# Antibody substitutions against a DUF1508 protein

The target is a DUF1508 domain-containing protein from Roseobacteraceae.

Target sequence: MAWRMIEQHESADGAARVALQTDGSGHYRYVLSTIADDAGWTITETSHLYGWRGPCLNDAKRALQLQGASGVES

Starting antibody Fv, with heavy (H:) and light (L:) chains each numbered sequentially: VH: QITLKESGPTLVKPTQTLTLTCTVSGFSLTDYLVNWIRQPPGKALEWLGVIFTDGRKSYNAAFMSRLTITKDNSKNQVVLTMNNMDPVDTATYYCARIYITDFTIPVDYWGQGTLVTVSS VL: DIQMTQSPSSLSASVGDRVTITCKASQDIDHFLAWYQQKPGKAPKLLIYDATSLETGVPDRFSGSGYGTDFTFTISSLQPEDIATYFCQQLFQLPLTFGQGTKLEIK

Structure prediction before any mutation:
């Protein structure tokens, strides 16, 4: 099965992003990445599988927020 | 032309098992989800459950102890089975399709519905 | 479970009036909201999906707005054929849940 990105969210400072992905069969996951000066984008988390988009999106947004990339709360 | 049609008994006695068949046309059950929804007379719609393209199922917790959804992709049929029927289960039962795309999840086509009356 | 609270429960308006119906979700559902029209004895018909997108073949007097928890459905100029019950549905998570409906009548 191949994963496709269906939406992406970035932190306010642009240093983190989360991609929501589907395999087209009703499975969803998110992949959280951070940018490092020398390495470019590095995956820091790949989630478990979700059976529906909403819970995956909700957790993806929380994971992005907890990364501490928001300039307001970290 | 996309259609869904519910068929089965319209009168059921309390404690009996209801079996409804949804026959679909114009699309493949390997590409679209089908869910069952009911509407008691004069009341709000209630979601019963869904069967995924790969055969996984998800049921509303309120009904999951007596509800089974199955499908046969080659016959274009989705079957609802609900055990231990009670007069409060009197409702119009719908099957409807859900299309999951990269950016939307609509319930875009509904069957005409079938009224199931549960009475002694 | 996500509860959908729809208001008003009934509404009477004149032809040509602007009609507004609201739905409130018990938690953030992003844009995953649909609006349906149901005429007596008929199956529901999808009007609006993804909170704001008009389904193909639906007249442009119908519109939807909102994001998160507060959603609005609008008929810009009521027509006689718009007599129906209207309801919202969240599609953010299972179980899918519906508003109780708004019965729309013409004065």
């Amino acid at each position: 099965m191949a994963w496709r990105m269906i939406e992406q969210h970035e932190s306010a400072d642009g240093a983190a992003r989360v991609a929501l992905q589907t395999d087209g069969s009703g499975h969803y996951r998110y992949v959280l990445s951070t940018i490092a000066d020398d390495a470019g984008w590095t995956i820091t988390e790949t989630s478990h599988l979700y059976g529906w988009r909403g819970p995956c999106l909700n957790d993806a947004k929380r994971a992005l927020q907890l990364q501490g990339a928001s300039g307001v709360e970290s | 032309q996309i259609t869904l049609k519910e068929s089965g008994p319209t009168l059921v006695k309390p404690t009996q098992t209801l079996t409804l068949t949804c026959t679909v046309s114009g699309f493949s059950l390997t590409d679209y989800l089908v869910n069952w929804i009911r509407q008691p007379p004069g009341k709000a719609l209630e979601w019963l459950g869904v069967i995924f393209t790969d055969g996984r199922k998800s049921y509303n917790a309120a009904f999951m102890s007596r509800l089974t959804i199955t499908k046969d992709n080659s016959k274009n049929q989705v079957v609802l089975t609900m055990n231990n029927m009670d007069p409060v289960d009197t409702a119009t039962y719908y099957c409807a399709r859900i299309y999951i795309t990269d950016f939307t999840i609509p319930v875009d086509y509904w069957g005409q519905g079938t009224l199931v009356t549960v009475s002694s | 479970d996500i509860q959908m609270t729809q208001s008003p429960s009934s509404l009477s308006a004149s032809v040509g009036d602007r009609v507004t119906i609201t739905c409130k979700a018990s938690q953030d559902i992003d844009h995953f909201l649909a609006w349906y029209q149901q005429k007596p004895g008929k199956a529901p018909k999808l009007l609006i999906y993804d909170a704001t997108s008009l389904e193909t073949g639906v007249p442009d007097r119908f519109s939807g707005s909102g994001y998160g928890t507060d959603f609005t459905f609008t008929i810009s100029s009521l027509q006689p054929e718009d007599i129906a019950t209207y309801f919202c549905q969240q599609l953010f998570q299972l179980p899918l849940t519906f508003g109780q409906g708004t019965k729309l009548e013409i004065k």

Every structure and change in binding described here is a computational prediction, not an experimental observation.

## The target's S25–H27 loop, W52 and R53

H:R56 hydrogen-bonds to the backbone of the target's S25 and G26 and rests against its H27, so what does H:R56→L do?

The mutant ranks worse than the starting design, which remains the baseline. It has no reliable predicted pose, possibly because a leucine side chain cannot donate hydrogen bonds to this loop.

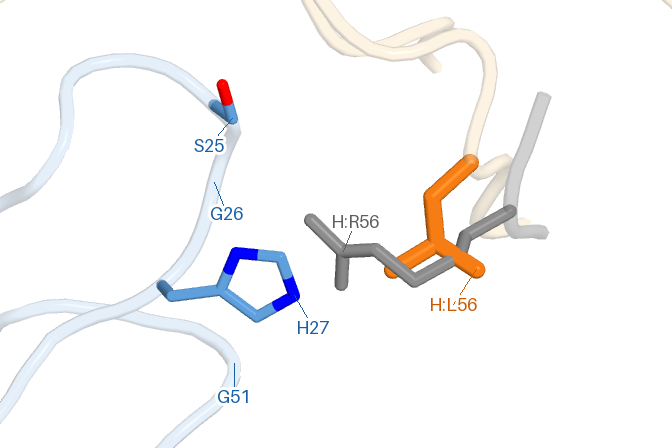
H:R56→L, with the old side chain gray, the new one orange, and target residues S25, G26, H27 and G51 blue. Each close-up shows one of several predicted models, with close polar atoms joined by dashes; the text goes by what most predictions agree on, which may be fewer bonds.

What follows from L:L91→P, at a residue whose backbone hydrogen-bonds to target W52?

The modelled interface deteriorates. Proline keeps that bond, but L:Y67 loses its hydrogen bond to target K61. The rigid ring may alter how the light chain sits, though the local contacts offer no explanation.

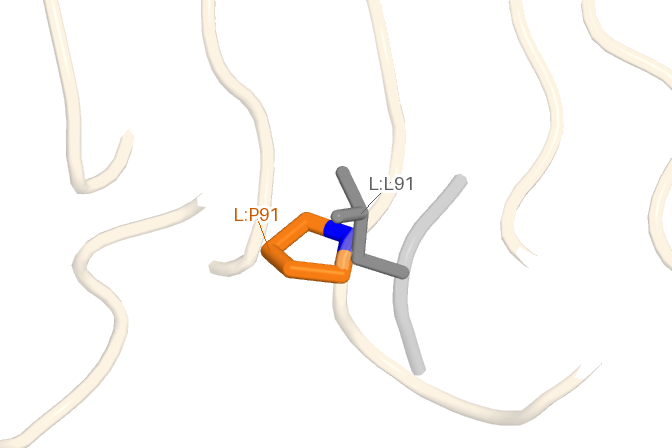
L:L91→P, with no target residue near enough to be drawn.

H:I100 grazes target Y28 and W52, while L:F32 lies against target R53. How does H:I100→L + L:F32→E fare?

It ranks better and becomes the baseline. H:L100 only brushes G24, G26 and Y28, whereas L:E32 forms a salt bridge with R53, as L:D30 now does too. The hydrogen bonds from the H:D102 backbone to R53 and from L:Y67 to K61 disappear. Negative charge around this helical arginine plausibly helps, but the pair does not separate the two substitutions.

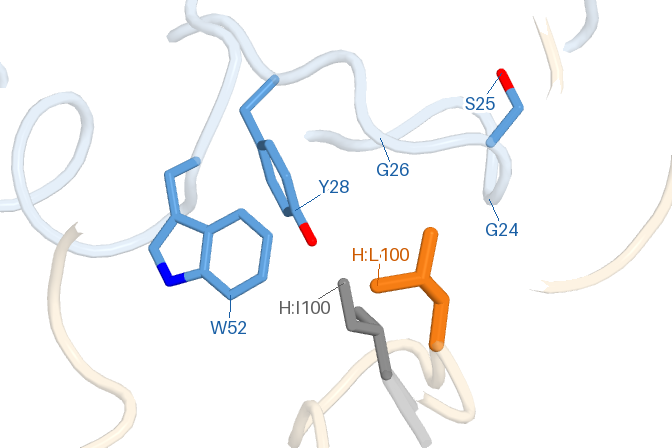
H:I100→L beside target G24, S25, G26, Y28 and W52.

## CDR-H2 and the target's loops

What happens when H:F52→Y adds a hydroxyl to a ring lying against target G26 and W52?

The modelled interface improves, and tyrosine is carried forward. It keeps both contacts and adds a hydrogen bond to the G51 backbone. The hydroxyl probably secures a ring that already fits between the two loops.

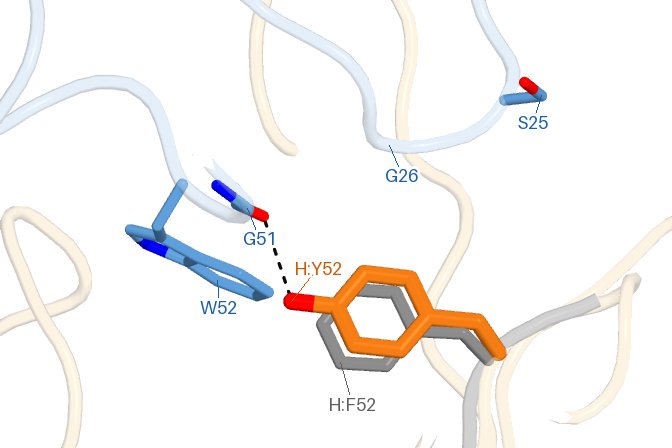
H:F52→Y with target S25, G26, G51 and W52.

With H:Y52 contacting target G26, G51 and W52, and H:R56 holding the S25–H27 loop, what is the effect of H:Y52→F + H:R56→Y?

This mutant ranks far worse and cannot be placed on the target with confidence. Phenylalanine gives up the hydroxyl, but earlier designs had a defined pose with it, so losing the arginine is the likelier reason for the uncertain placement.

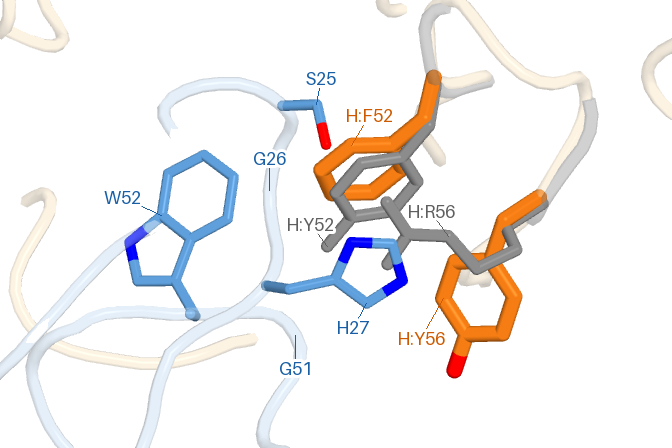
H:Y52→F + H:R56→Y laid onto the baseline pose, with target S25, G26, H27, G51 and W52.

How does H:R56→Y + H:L100→I compare, given that the arginine holds the S25–H27 loop and the baseline's leucine rests on target W52?

The modelled interface deteriorates sharply, and no dependable pose emerges. Suspicion falls on H:R56→Y, shared with the previous mutant, although the isoleucine may contribute.

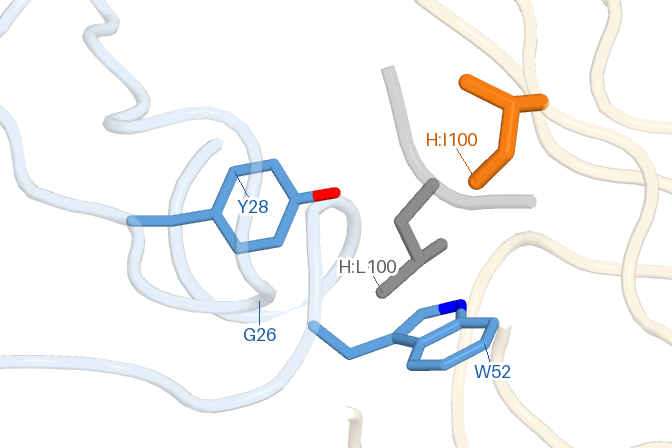
H:L100→I laid onto the baseline pose, with target G26, Y28 and W52.

H:Y52 sets its ring against target G26 and W52 and hydrogen-bonds to G51. What does H:Y52→T do?

It ranks far worse. Threonine makes no consistent target contact, and H:R56 loses both its bond to S25 and its contact with H27. Despite its hydroxyl, threonine is probably too short to stand in for tyrosine, whose ring may also help position the arginine.

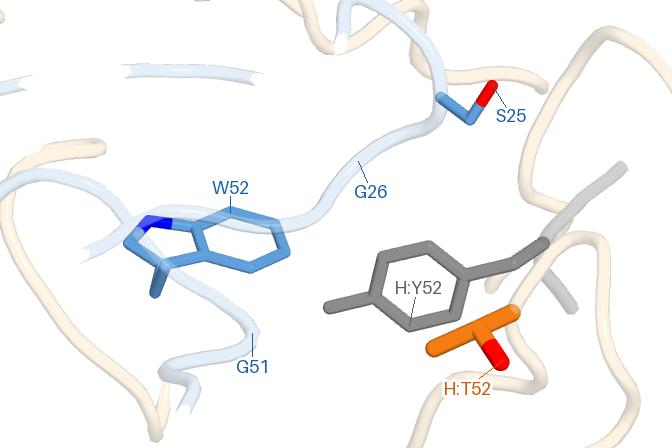
H:Y52→T near target S25, G26, G51 and W52.

What about H:Y52→P, replacing the same partner of G26, G51 and W52?

The result is a far worse ranking, with no trustworthy pose. Proline offers neither an aromatic face nor a hydroxyl, and it may also distort CDR-H2.

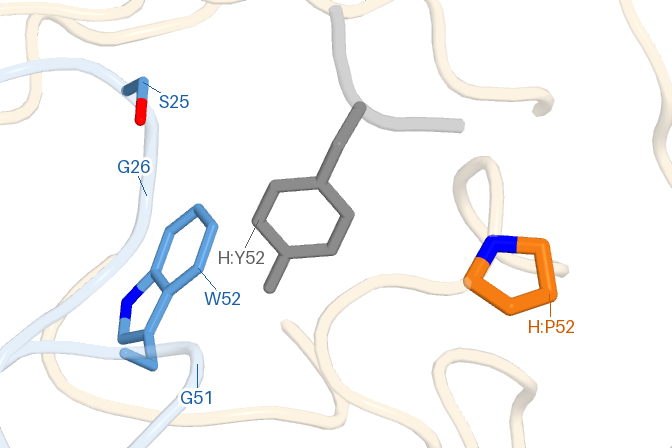
H:Y52→P laid onto the baseline pose, with target S25, G26, G51 and W52.

## The side chains around target W52

H:L33 makes only glancing contact with target W52 in the baseline. How does the switch to its isomer, H:L33→I, turn out?

The modelled interface deteriorates greatly. Isoleucine packs against G51 and W52, and the H:T101 backbone gains a hydrogen bond to target Y28. However, H:I98 leaves W52 and L:D30 loses its salt bridge to R53. Branching nearer the backbone seems to shift the fit, trading away more useful contacts than it gains.

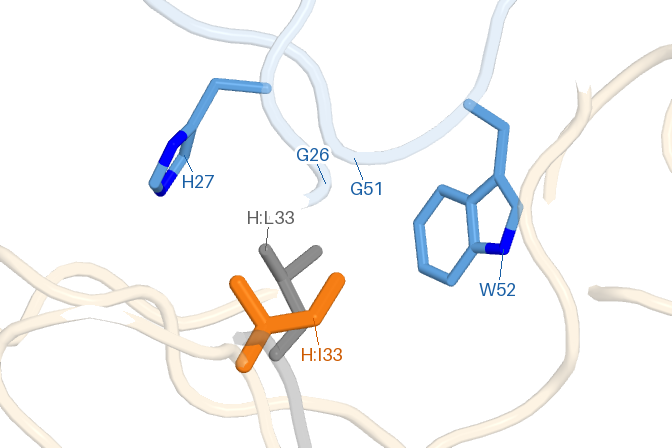
H:L33→I, with the baseline antibody laid onto the mutant's pose, beside target G26, H27, G51 and W52.

L:E32 pairs with target R53, and L:L96 touches target W52. What comes of L:E32→F + L:L96→F?

The mutant ranks far worse, and its placement is uncertain. Losing the charge and crowding W52 with a larger side chain are both possible causes, which this pair cannot distinguish.

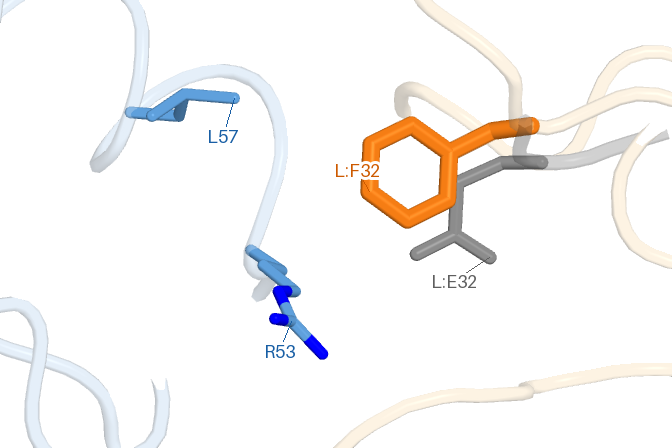
L:E32→F with target R53 and L57.

What happens when H:I98→V shortens another side chain lying against target W52?

A steep deterioration of the modelled interface follows. There is no reliable pose to inspect, but valine is just one carbon smaller, which suggests that packing here depends on isoleucine's full reach.

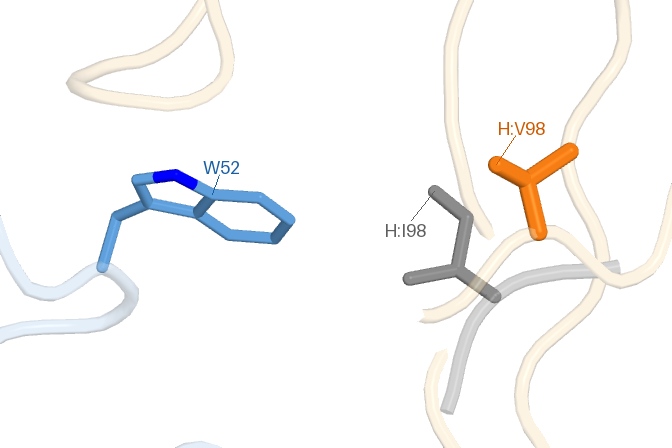
H:I98→V laid onto the baseline pose, with target W52.

## Charged positions in the heavy chain

H:D54 only skims target H27, so how does H:D54→F rank?

Far worse. The ring makes just marginal contact with S25 and H27, while H:Y52 loses G26 and H:R56 loses its bonds to the S25 and G26 backbone. The added bulk appears to disturb its neighbours' hold on the loop.

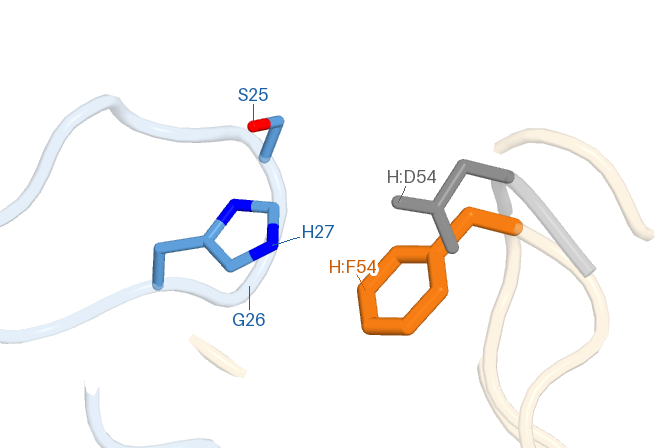
H:D54→F beside target S25, G26 and H27.

What does H:R56→E do by reversing the charge of the residue that bonds to target S25 and G26 and leans on H27?

The modelled interface deteriorates severely, leaving no credible pose. Glutamate cannot donate hydrogen bonds to backbone carbonyls and may repel them. Together with the leucine and tyrosine mutants, this suggests a need for arginine's long reach and donor-rich tip.

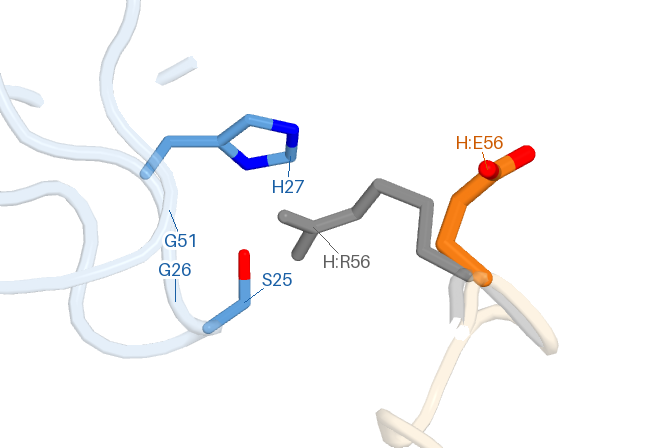
H:R56→E laid onto the baseline pose, with target S25, G26, H27 and G51.

H:D102 forms a salt bridge with target R4 and touches target I6 on a strand. What is the effect of H:D102→F?

The mutant ranks better and becomes the baseline. Phenylalanine has no persistent contact with the target, so the contacts do not explain the gain. One possibility is that the salt bridge never repaid the cost of stripping water from the aspartate.

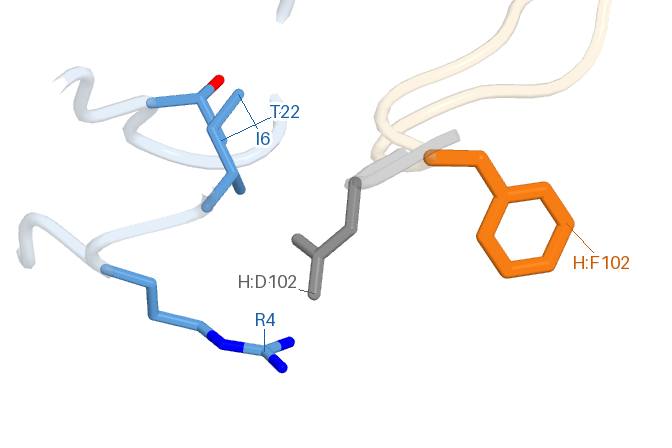
H:D102→F with target R4, I6 and T22.

## The light chain and the target's helix

How does L:E32→F fare alone, replacing a salt-bridge partner of target R53?

It ranks worse. The ring lies against R53 without forming a salt bridge, and the L:F92 backbone gains a hydrogen bond to target W52. This isolated substitution supports the inference that R53 is better matched here by a negative charge than by an aromatic face.

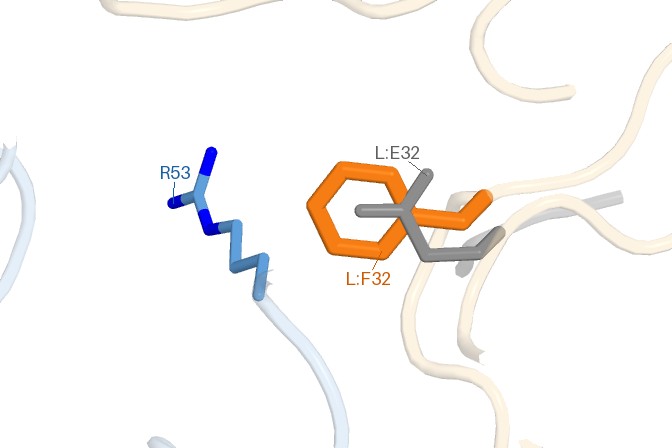
L:E32→F next to target R53.

With L:E32 paired to target R53 and L:Q93 resting on target P55, what does L:E32→F + L:Q93→E do?

The modelled interface deteriorates, so the baseline stands. L:F32 packs against R53, and L:E93 still touches P55 but forms no salt bridge. An acid at position 93 apparently cannot replace the one at 32.

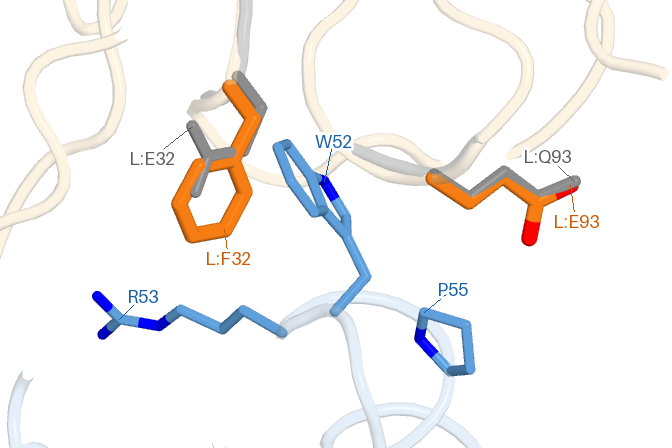
L:E32→F + L:Q93→E with target W52, R53 and P55.

## The whole interface

The best design carries H:F52→Y + H:I100→L + H:D102→F + L:F32→E. It ranks far better than the start, and its interface is predicted with moderate confidence.

Final sequences: VH: QITLKESGPTLVKPTQTLTLTCTVSGFSLTDYLVNWIRQPPGKALEWLGVIYTDGRKSYNAAFMSRLTITKDNSKNQVVLTMNNMDPVDTATYYCARIYLTFFTIPVDYWGQGTLVTVSS VL: DIQMTQSPSSLSASVGDRVTITCKASQDIDHELAWYQQKPGKAPKLLIYDATSLETGVPDRFSGSGYGTDFTFTISSLQPEDIATYFCQQLFQLPLTFGQGTKLEIK

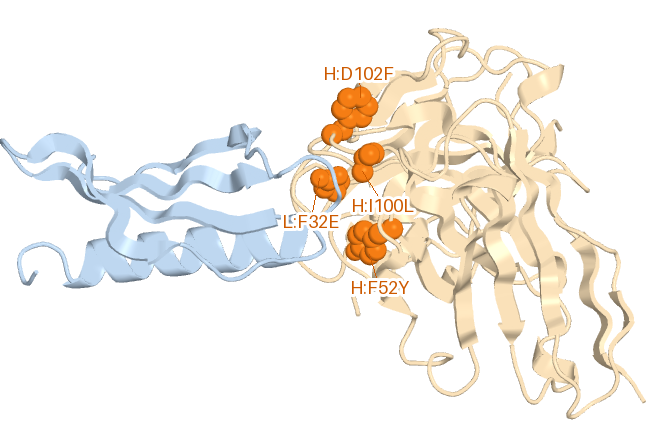
The final complex, with the target pale blue, the antibody pale orange, and side chains that differ from the start as orange spheres.

The predictions favor a closely fitted hydrophobic surround for target W52, supplied by H:Y52, H:I98, H:I105, L:L94 and L:L96, with a backbone hydrogen bond from L:L91. At H:52 they prefer tyrosine, whose ring packs while its hydroxyl reaches G51. At H:56 they prefer arginine, which bonds to the S25 and G26 backbone.

On the target's helix, they favor acids beside R53, namely L:E32 accompanied by L:D30, while L:F92 covers G54, L57 and N58 and L:Q93 meets P55. Not every salt bridge is favored, since phenylalanine outranks aspartate at H:102. The separate value of H:L100 is unresolved.

The predictions argue against replacing H:R56, removing the aromatic ring at H:52, shortening H:I98 or dropping the charge at L:32. They also disfavor isoleucine at H:33, a bulky ring at H:54, proline at L:91 and, less certainly, phenylalanine at L:96. Even residues with little direct contact call for care, because changing them can cost their neighbours' contacts.